Substitutions in a minibinder against the bacterial transcriptional regulator MraZ

Target, MraZ: MFRGINVINLDAKGRLGIPTRYRMPLQKEANGHLVVTIDTEEHCLLLYPLPAWKEIEQKIESLPSFNRVTRRIQRLLIGHATELELDGSGRILLPSLLRVYAELDKRVMLIGQGKKFEIWDETKWDGGRDTWLAEGLGEDSGLPEQLLDLSL

Starting binder: QTVAEVIREIPELLAEAGEDGITEEVLAEIVEDVNLEQFEAILEFFADQVVSAIFDYIRSGSSSTFERFRAYFRAYEILERLYRRRRREEERSQ

Backbone model:
């Protein structure tokens, strides 16, 4: 179960150092393999240990029929999904296309959310937090789903 | 029935009864009086809702968000089938 908010510098090549406290669980549970994809409602990235991503893929593949919506889902999720591996220094290299999508600059937020992480540009995250605090908590707040559940 | 009434009524039905409350008979009655242009607008609305629902599941990983996704997905499948049938019927009547 991954928890916590981390501010991390993204290096010039687009590498992100995974905080040390997450590395042993990621090695043990995923052999250091991760998958990154996009979130279409927020301009952020979703980062999963490979086994957790495989569970999601299997549920999508088990859908009873294919139609234009199924193809749209597959294009958005599977088409943007990229397998990553922790390097010897505990870093991952974020694909440049995905860094552009999430508008990542020098500082990013890595947010643990149970079975996965979110990656946000720090400025975008701070701006979103100010908005949802001003408007109250809800589905449009930009808060992680797990935080909304805990606020019950 | 207007587009606004349909896009309100079907989500209310899904929230109340889930996937099991969604049948071709029920949805056919809800869209009985819409024309093809309105029906196309309804389909696009629910296509967007299905995509939104799967991303809710991806973010949360919870079974309840997956169940909500399945309910919207089934509603979309049925609506698309009803739309295609109505379109064929109107083409033949011309």
């Amino acid at each position: 179960m991954f928890r916590g908010i981390n501010v991390i510098n993204l290096d010039a090549k687009g590498r992100l150092g995974i905080p040390t406290r997450y590395r042993m669980p990621l090695q043990k549970e995923a052999n250091g393999h991760l998958v990154v994809t996009i979130d279409t409602e927020e301009h952020c990235l979703l980062l999963y240990p490979l086994p957790a991503w495989k569970e999601i893929e299997q549920k999508i593949e088990s859908l009873p029929s294919f139609n234009r919506v199924t193809r749209r889902i597959q294009r958005l999720l599977i088409g943007h999904a990229t397998e990553l591996e922790l390097d010897g220094s505990g870093r991952i290299l974020l694909p440049s296309l995905l860094r552009v999508y999430a508008e990542l600059d020098k500082r990013v937020m890595l947010i643990g959310q149970g079975k996965k992480f979110e990656i946000w540009d720090e400025t975008k995250w701070d701006g979103g937090r100010d908005t949802w605090l001003a408007e109250g908590l809800g589905e449009d707040s930009g808060l992680p789903e797990q935080l909304l559940d805990l606020s019950l | 029935q207007t587009v606004a009434e349909v896009i309100r009524e079907i989500p209310e039905l899904l929230a109340e009864a889930g996937e099991d409350g969604i049948t071709e008979e029920v949805l056919a009655e809800i869209v009985e009086d819409v024309n093809l242009e309105q029906f196309e607008a309804i389909l696009e609305f629910f296509a967007d809702q299905v995509v939104s629902a799967i991303f809710d599941y991806i973010r949360s990983g919870s079974s309840s968000t997956f169940e909500r996704f399945r309910a919207y997905f089934r509603a979309y499948e049925i609506l698309e089938r009803l739309y295609r049938r109505r379109r064929r019927e109107e083409e033949r009547s011309q």

The site on MraZ combines a hydrophobic surface (Ile56, Ile60, Leu63, Val69, Ile73, Leu76 and Leu77) with an acidic loop (Asp39 and Glu41), basic side chains such as Arg72, and a loop running through Pro64, Ser65 and Asn67. The binder meets it with helix 3, whose contacts span positions 44 to 59, and helix 4, from position 66 onward.

All structures and effects described here are predictions from a structural model, plausible but untested by experiment. Each trial makes substitutions in the reference, the best binder so far, which is initially the starting design.

Trial 1. The substitutions are Ser52Arg, Phe55Ser, Arg59Met and Phe69Leu. Binder Ser52 hydrogen-bonds to target Glu41, Phe55 lies against target Thr40, Leu76 and Leu77, and Phe69 against target Leu63. Binder Arg59 forms salt bridges with target Asp39 and Glu41 and a backbone hydrogen bond with target Lys116. With these in place, predicted binding is much weaker than for the reference. The model cannot place the variant reliably. Losing both aromatic packing and charge pairing is a plausible cause, though no substitution can be singled out.

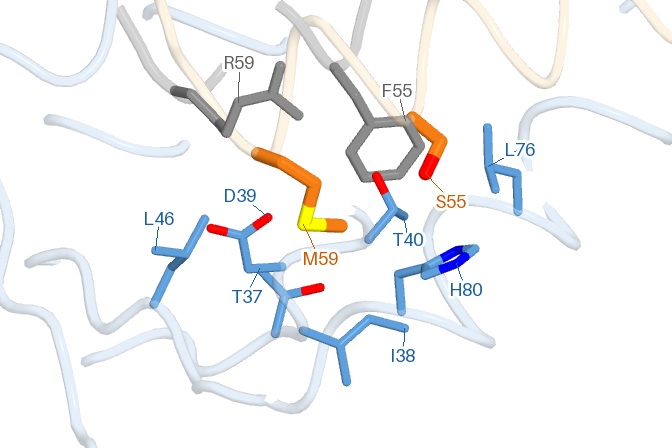
Arg59Met and Phe55Ser near target Asp39, Thr40 and Leu76, with old side chains in gray, new ones in orange and target residues in blue. Dashes in these pictures mark polar contacts in a single prediction; the text goes by what most predictions agree on, which may be fewer bonds.

Trial 2. Ser52Ala alone removes the hydroxyl that bonds to target Glu41. Introduced into the binder, it gives a predicted affinity that is conserved. Ala52 makes no lasting contact, while binder Ile54 gains one with target Ile60. The hydrogen bond appears dispensable, and the reference is unchanged.

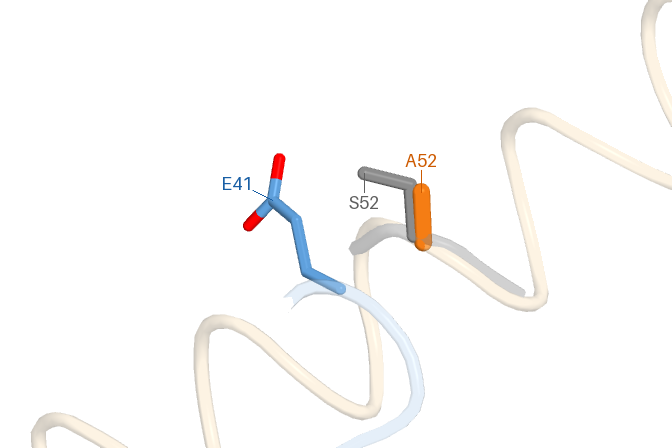
Ser52Ala beside target Glu41.

Trial 3. Glu44Met, Val51Ala, Phe55Leu and Glu77Thr are combined. Binder Glu44 pairs with target Arg72, Val51 rests against that same arginine, Phe55 covers target Thr40, Leu76 and Leu77, and Glu77 hydrogen-bonds to target Ser65. The expected effect on affinity is severely detrimental. No dependable binding geometry emerges. Smaller side chains at 51 and 55 may leave the middle of the interface underfilled, but the polar losses could also contribute.

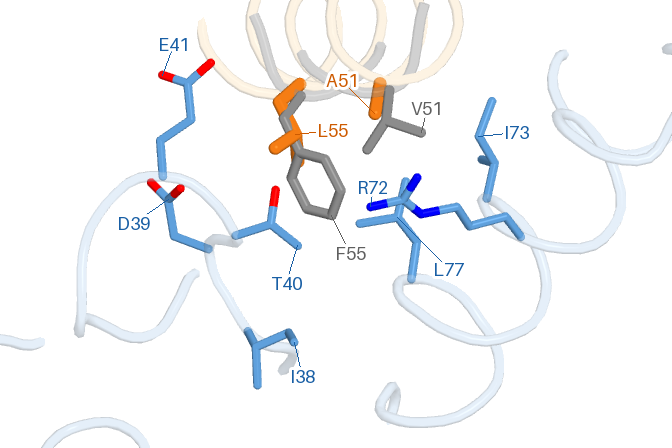
Phe55Leu and Val51Ala near target Thr40, Arg72, Ile73 and Leu77.

Trial 4. The substitutions are Ala47Asp, Ile54Leu and Asp56Arg. Binder Ala47 touches target Val69, Ile54 touches target Ile73, and Asp56 sits near the like charge of target Glu41. One would expect this variant to bind more weakly than the reference. Asp47 and Leu54 keep the old contacts, and Asp47 adds a salt bridge to target Arg72, but Arg56 finds no stable partner. Binder Glu44 loses its bridge to Arg72, and Phe55 loses target Leu76. The new ion pair thus seems merely to replace an old one while packing suffers.

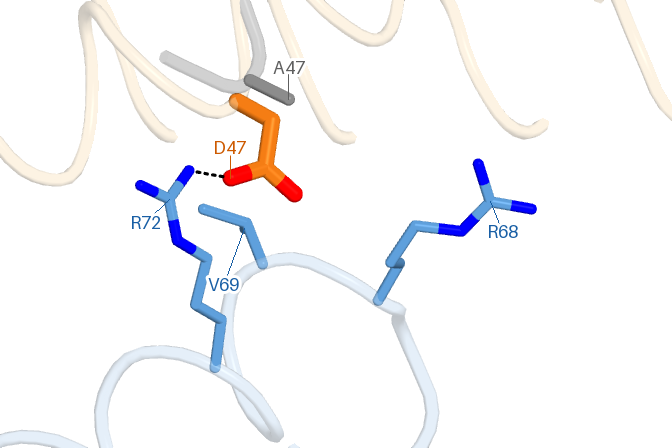
Ala47Asp near target Arg68, Val69 and Arg72.

Trial 5. Asp56Tyr, Arg59Leu, Phe69Leu and Tyr76Val are tested together. Binder Asp56 and Arg59 face the target's acidic loop, Phe69 meets target Leu63, and Tyr76 lies along target Asn67 and Val69. Here the substitutions sharply lower predicted binding, and the variant's position on the target is uncertain. As in trial 1, the charge at 59 and the ring at 69 disappear together, so either or both may matter.

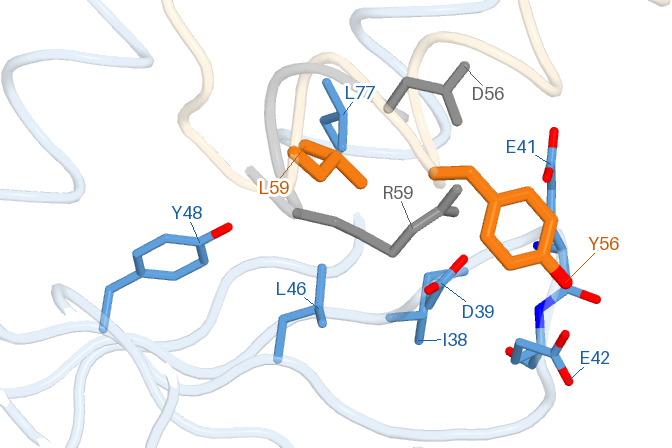
Arg59Leu and Asp56Tyr near target Asp39, Glu41 and Tyr48, with the variant laid onto the earlier design's pose.

Trial 6. The substitutions are Glu44Asp, Phe73Leu, Glu77Arg and Glu80Arg. Binder Glu44 bridges to target Arg72, Phe73 rests on target Leu63 and Pro64, Glu77 bonds to target Ser65, and Glu80 grazes target Asn67. Should these be adopted, the target is predicted to be held far more weakly. The model gives no trustworthy arrangement to inspect. Removing a ring and reversing two charges may unsettle helix 4 against the target loop.

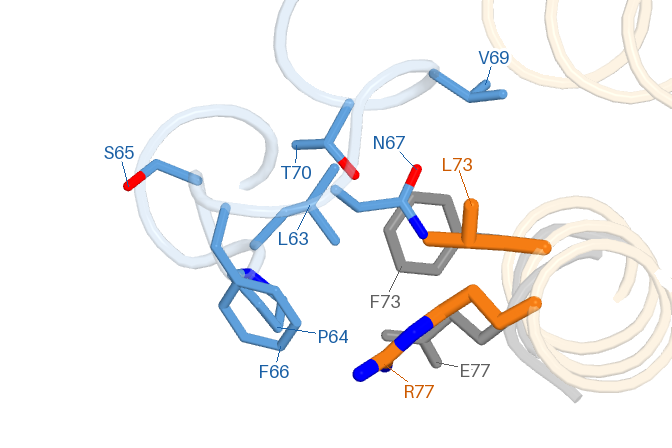
Phe73Leu and Glu77Arg near target Leu63, Pro64, Ser65 and Asn67.

Trial 7. Glu77Trp replaces the carboxylate that hydrogen-bonds to target Ser65. With it in place, modelled binding is weaker than for the reference. Trp77 only brushes target Asn67, and binder Tyr76 loses its own contact with that residue. A bulky ring apparently offers this polar loop little in exchange for a hydrogen-bond acceptor.

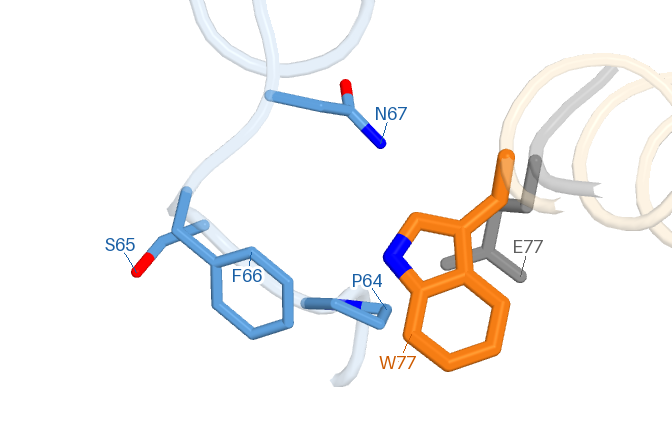
Glu77Trp beside target Ser65 and Asn67.

Trial 8. Ser52Ala is combined with Phe66Trp and Glu77Asp. Binder Ser52 bonds to target Glu41, Phe66 leans on target Lys59, and Glu77 bonds to target Ser65. Introduced together, they give a computed affinity that is improved, and the variant becomes the reference. Ala52 again has no regular partner, Trp66 stays against target Lys59, Asp77 hydrogen-bonds to target Asn67, and binder Arg59 gains packing with target Glu41. Since Ser52Ala was neutral alone, the larger ring or the shorter acid probably helps, but their shares cannot be separated.

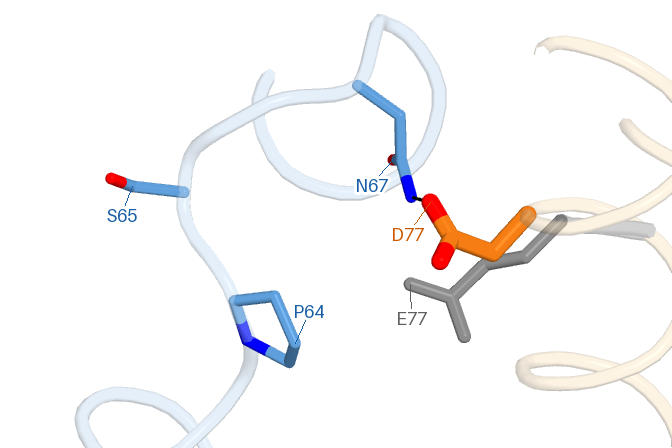
Glu77Asp near target Pro64, Ser65 and Asn67.

Trial 9. Ile58Ala shortens a side chain that contacts target Tyr48 and Leu77, at a position that also makes a backbone hydrogen bond with Tyr48. The predicted effect on affinity is beneficial, and Ala58 is carried forward. The backbone bond and the Leu77 contact survive, while binder Ile54 now reaches target Ile60 and binder Tyr57 reaches target Ile56. The smaller residue probably lets helix 3 settle more snugly, so that its neighbours repay the lost packing against Tyr48.

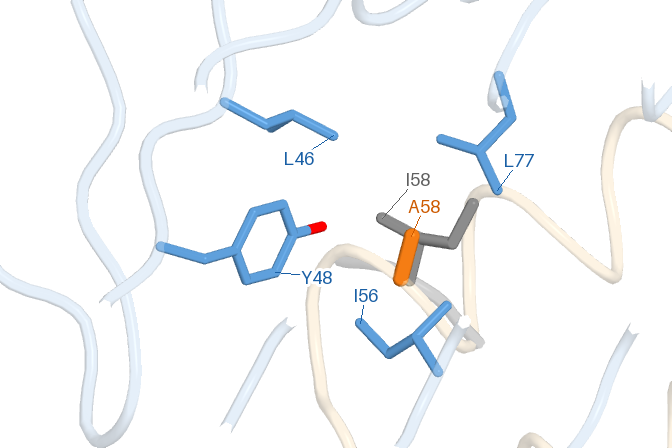
Ile58Ala among target Leu46, Tyr48, Ile56 and Leu77.

Trial 10. The substitutions are Phe55Leu, Asp56Ser, Ala58Glu and Phe69Ala. In the reference, Phe55 spans target Asp39, Thr40, Leu76 and Leu77, Asp56 is near target Glu41, Ala58 meets target Tyr48 and Leu77, and Phe69 covers target Leu63 and Ile73. One would expect this variant to bind far more weakly. Leu55 retains only Leu77, and Ser56 and Ala69 make no persistent contact. Glu58 adds a hydrogen bond to Tyr48, but binder Glu44 and Asp77 lose their links to target Arg72 and Ser65, respectively. Reduced hydrophobic coverage and a charge in nonpolar surroundings are both likely costs.

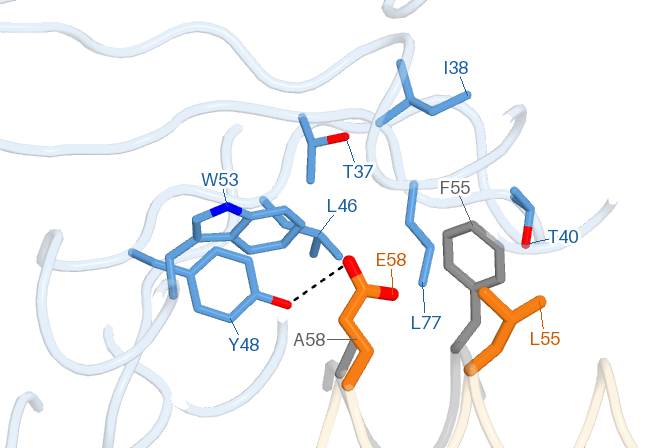
Ala58Glu and Phe55Leu near target Thr40, Tyr48 and Leu77.

Trial 11. Ala58Trp, Arg59Asp and Phe73Tyr are combined. Binder Ala58 sits by target Tyr48 and Leu77, Arg59 engages target Asp39, Glu41 and Lys116, and Phe73 touches target Leu63, Pro64 and Asn67. Here the substitutions greatly lower computed binding, and no convincing complex is obtained. Tryptophan may be too large for position 58, and Asp59 would be repelled by the acidic loop. The individual effects remain unresolved.

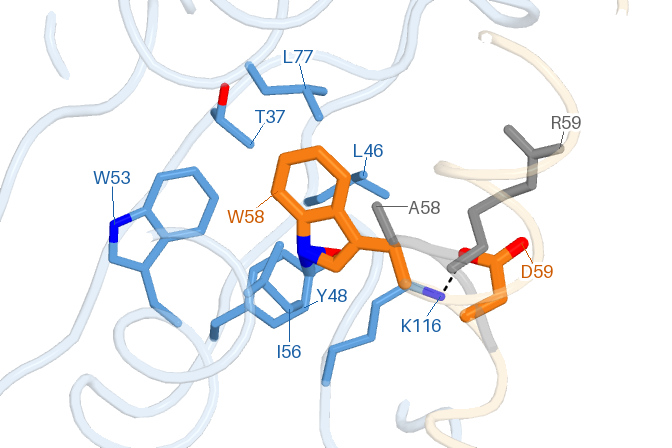
Ala58Trp and Arg59Asp near target Tyr48, Leu77 and Lys116.

Trial 12. Ala47Asp is made alone, at a position now only in slight contact with target Val69 and Arg72. Should it be adopted, the target is expected to be held about equally tightly. Asp47 lies against both residues and forms salt bridges with target Arg68 and Arg72, but binder Glu44 again gives up Arg72. The acids seem to compete for that arginine, and the reference stands.

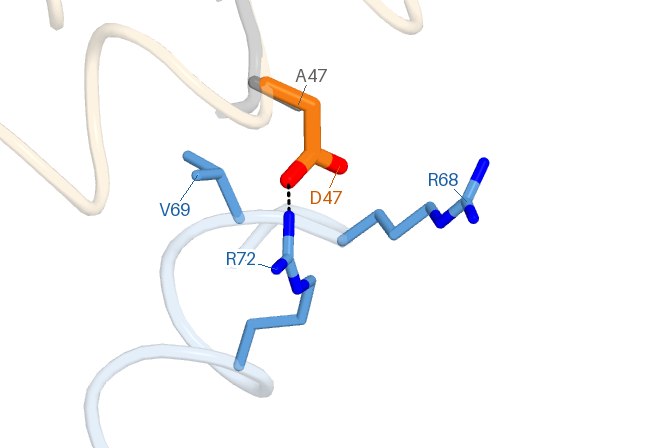
Ala47Asp facing target Arg68, Val69 and Arg72.

Trial 13. The substitutions are Glu44Leu, Ala47Gln and Arg70Leu. Binder Glu44 pairs with target Arg68 and Arg72, Ala47 skims target Val69 and Arg72, and Arg70 has no consistent contact. With these in place, predicted binding is about the same as for the reference, which is retained. Leu44 is disengaged, Gln47 meets Val69 and hydrogen-bonds to Arg72, and Leu70 just reaches target Leu63. The salt bridges of Glu44 appear expendable, at least when position 47 supplies a polar partner.

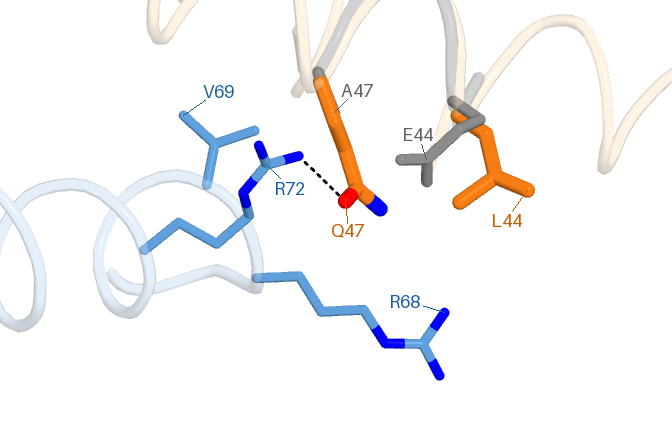
Ala47Gln and Glu44Leu near target Arg68, Val69 and Arg72.

Trial 14. Val51Arg replaces a small hydrophobic residue lying against target Arg72. Introduced into the binder, it gives a predicted affinity that is compromised. Arg51 contacts target Arg72 and Leu76, but binder Asp48 loses its salt bridge to Arg72, and binder Asp56 and Arg59 no longer interact through charge with target Glu41. A long cation beside a target arginine probably disturbs the surrounding ion pairs.

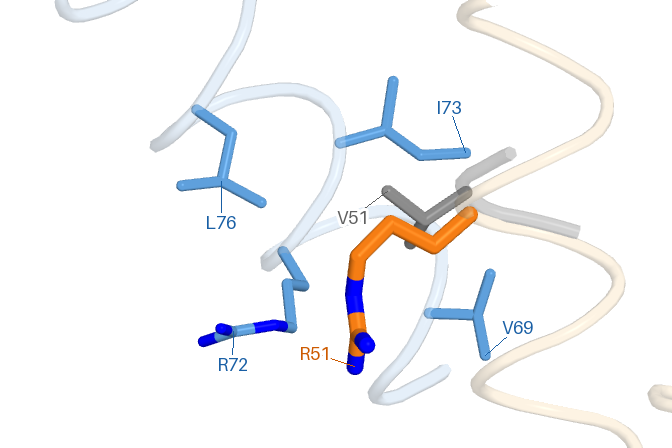
Val51Arg near target Arg72, Ile73 and Leu76.

Trial 15. Asp56Lys reverses the charge next to target Glu41. Essentially no effect on affinity is expected, and the reference is kept. Lys56 forms a salt bridge with Glu41, while binder Arg59 switches from Glu41 to target Glu118. Although a repulsion is removed, the exchange of partners seems to bring no net gain.

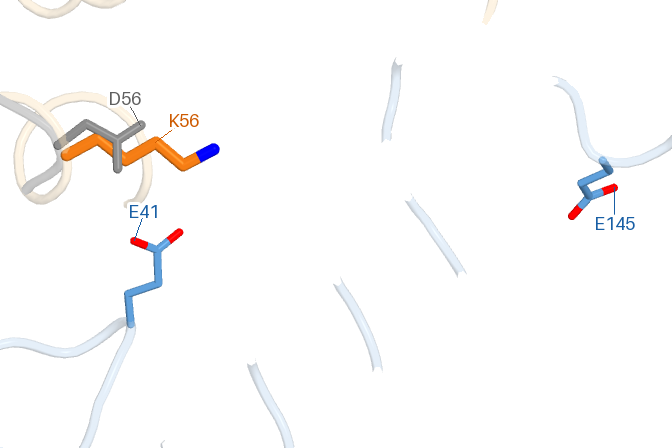
Asp56Lys with target Glu41 and Glu145.

Trial 16. Ala47Asp, Ile54Leu, Asp56Arg and Phe73Tyr are combined. Binder Ala47 is at the edge of target Val69 and Arg72, Ile54 contacts target Ile60 and Ile73, Asp56 neighbours target Glu41, and Phe73 lies on target Leu63, Pro64 and Asn67. One would expect this variant to bind more tightly, and it becomes the reference. Asp47 takes over target Arg72 from binder Glu44, Leu54 keeps the isoleucine contacts, and Arg56 bridges to Glu41, although binder Ala58 loses target Leu77. Tyr73 rests against target Leu63, Pro64 and Val69 and hydrogen-bonds to target Thr70 and the Ser65 backbone. These bonds are an attractive explanation, as the other three substitutions lowered predicted binding in trial 4. That trial used a different reference, however, so the contribution of Tyr73 is not isolated.

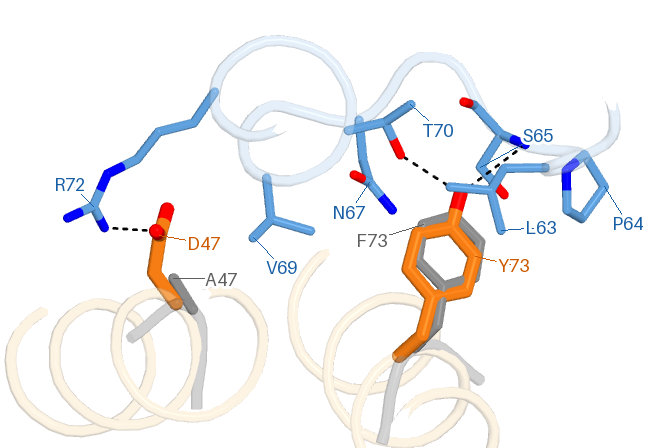
Phe73Tyr and Ala47Asp near target Leu63, Ser65, Val69, Thr70 and Arg72.

Trial 17. The substitutions are Val50Ala, Arg56Glu and Ala58Asn. Binder Val50 touches target Val69, Arg56 pairs with target Glu41, and Ala58 makes the backbone bond to target Tyr48. Here they lower modelled binding substantially. Ala50 still meets Val69, but Glu56 has no lasting partner, and Asn58 loses the backbone bond and only grazes its surroundings. Binder Arg59 loses packing with target Asp39, and new contacts from binder Tyr73 and Tyr76, to target Asn67 and Arg68 respectively, do not compensate. A larger, polar residue at 58 and the lost ion pair at 56 may together unseat this end of helix 3.

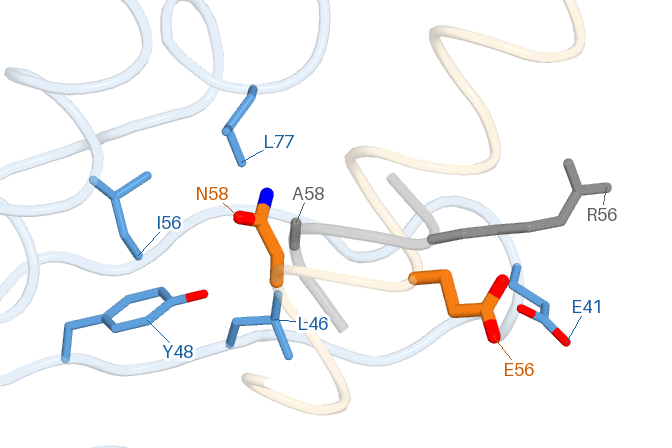
Ala58Asn and Arg56Glu near target Glu41, Tyr48 and Leu77.

The best design overall is that of trial 16, which has a confidently modelled interface and is predicted to bind far better than the starting binder. It carries Ala47Asp, Ser52Ala, Ile54Leu, Asp56Arg, Ile58Ala, Phe66Trp, Phe73Tyr and Glu77Asp.

Final binder: QTVAEVIREIPELLAEAGEDGITEEVLAEIVEDVNLEQFEAILEFFDDQVVAALFRYARSGSSSTWERFRAYYRAYDILERLYRRRRREEERSQ

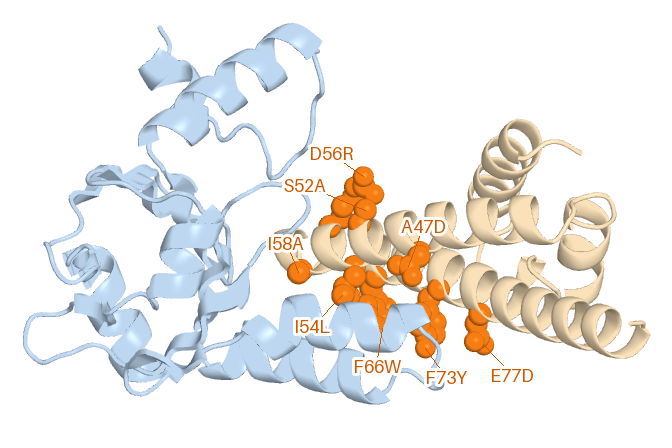
The final complex, with the target in pale blue, the binder in pale orange and side chains that differ from the start as orange spheres.

On helix 3, the predictions favor a hydrophobic centre: valines at 50 and 51 against target Val69 and Arg72, leucine or isoleucine at 54 against target Ile60 and Ile73, and Phe55 over target Leu76 and Leu77. Position 58 is best kept small, with its backbone bond to target Tyr48 intact. Around this centre, they favor Arg59 facing target Asp39, and acids such as Asp47 and Asp48 facing target Arg72. A cation at 56 can pair with target Glu41, but neither Lys56 nor Asp47 improves predicted binding alone, probably because each displaces an existing pair. Glu44 and Ser52 appear replaceable.

On helix 4, the predictions favor aromatic residues: Trp66 against target Lys59, Phe69 against target Leu63 and Ile73, Tyr73 bonding to target Ser65 and Thr70, and Tyr76 along target Asn67 and Val69. A short acid at 77 suits target Ser65 and Asn67.

The clearest things to avoid are arginine at 51 and tryptophan at 77, each of which weakens predicted binding by itself. The predictions also disfavor shrinking the aromatic side chains, replacing Arg59, and putting bulky or polar residues at 58, though most of that evidence comes from combined substitutions.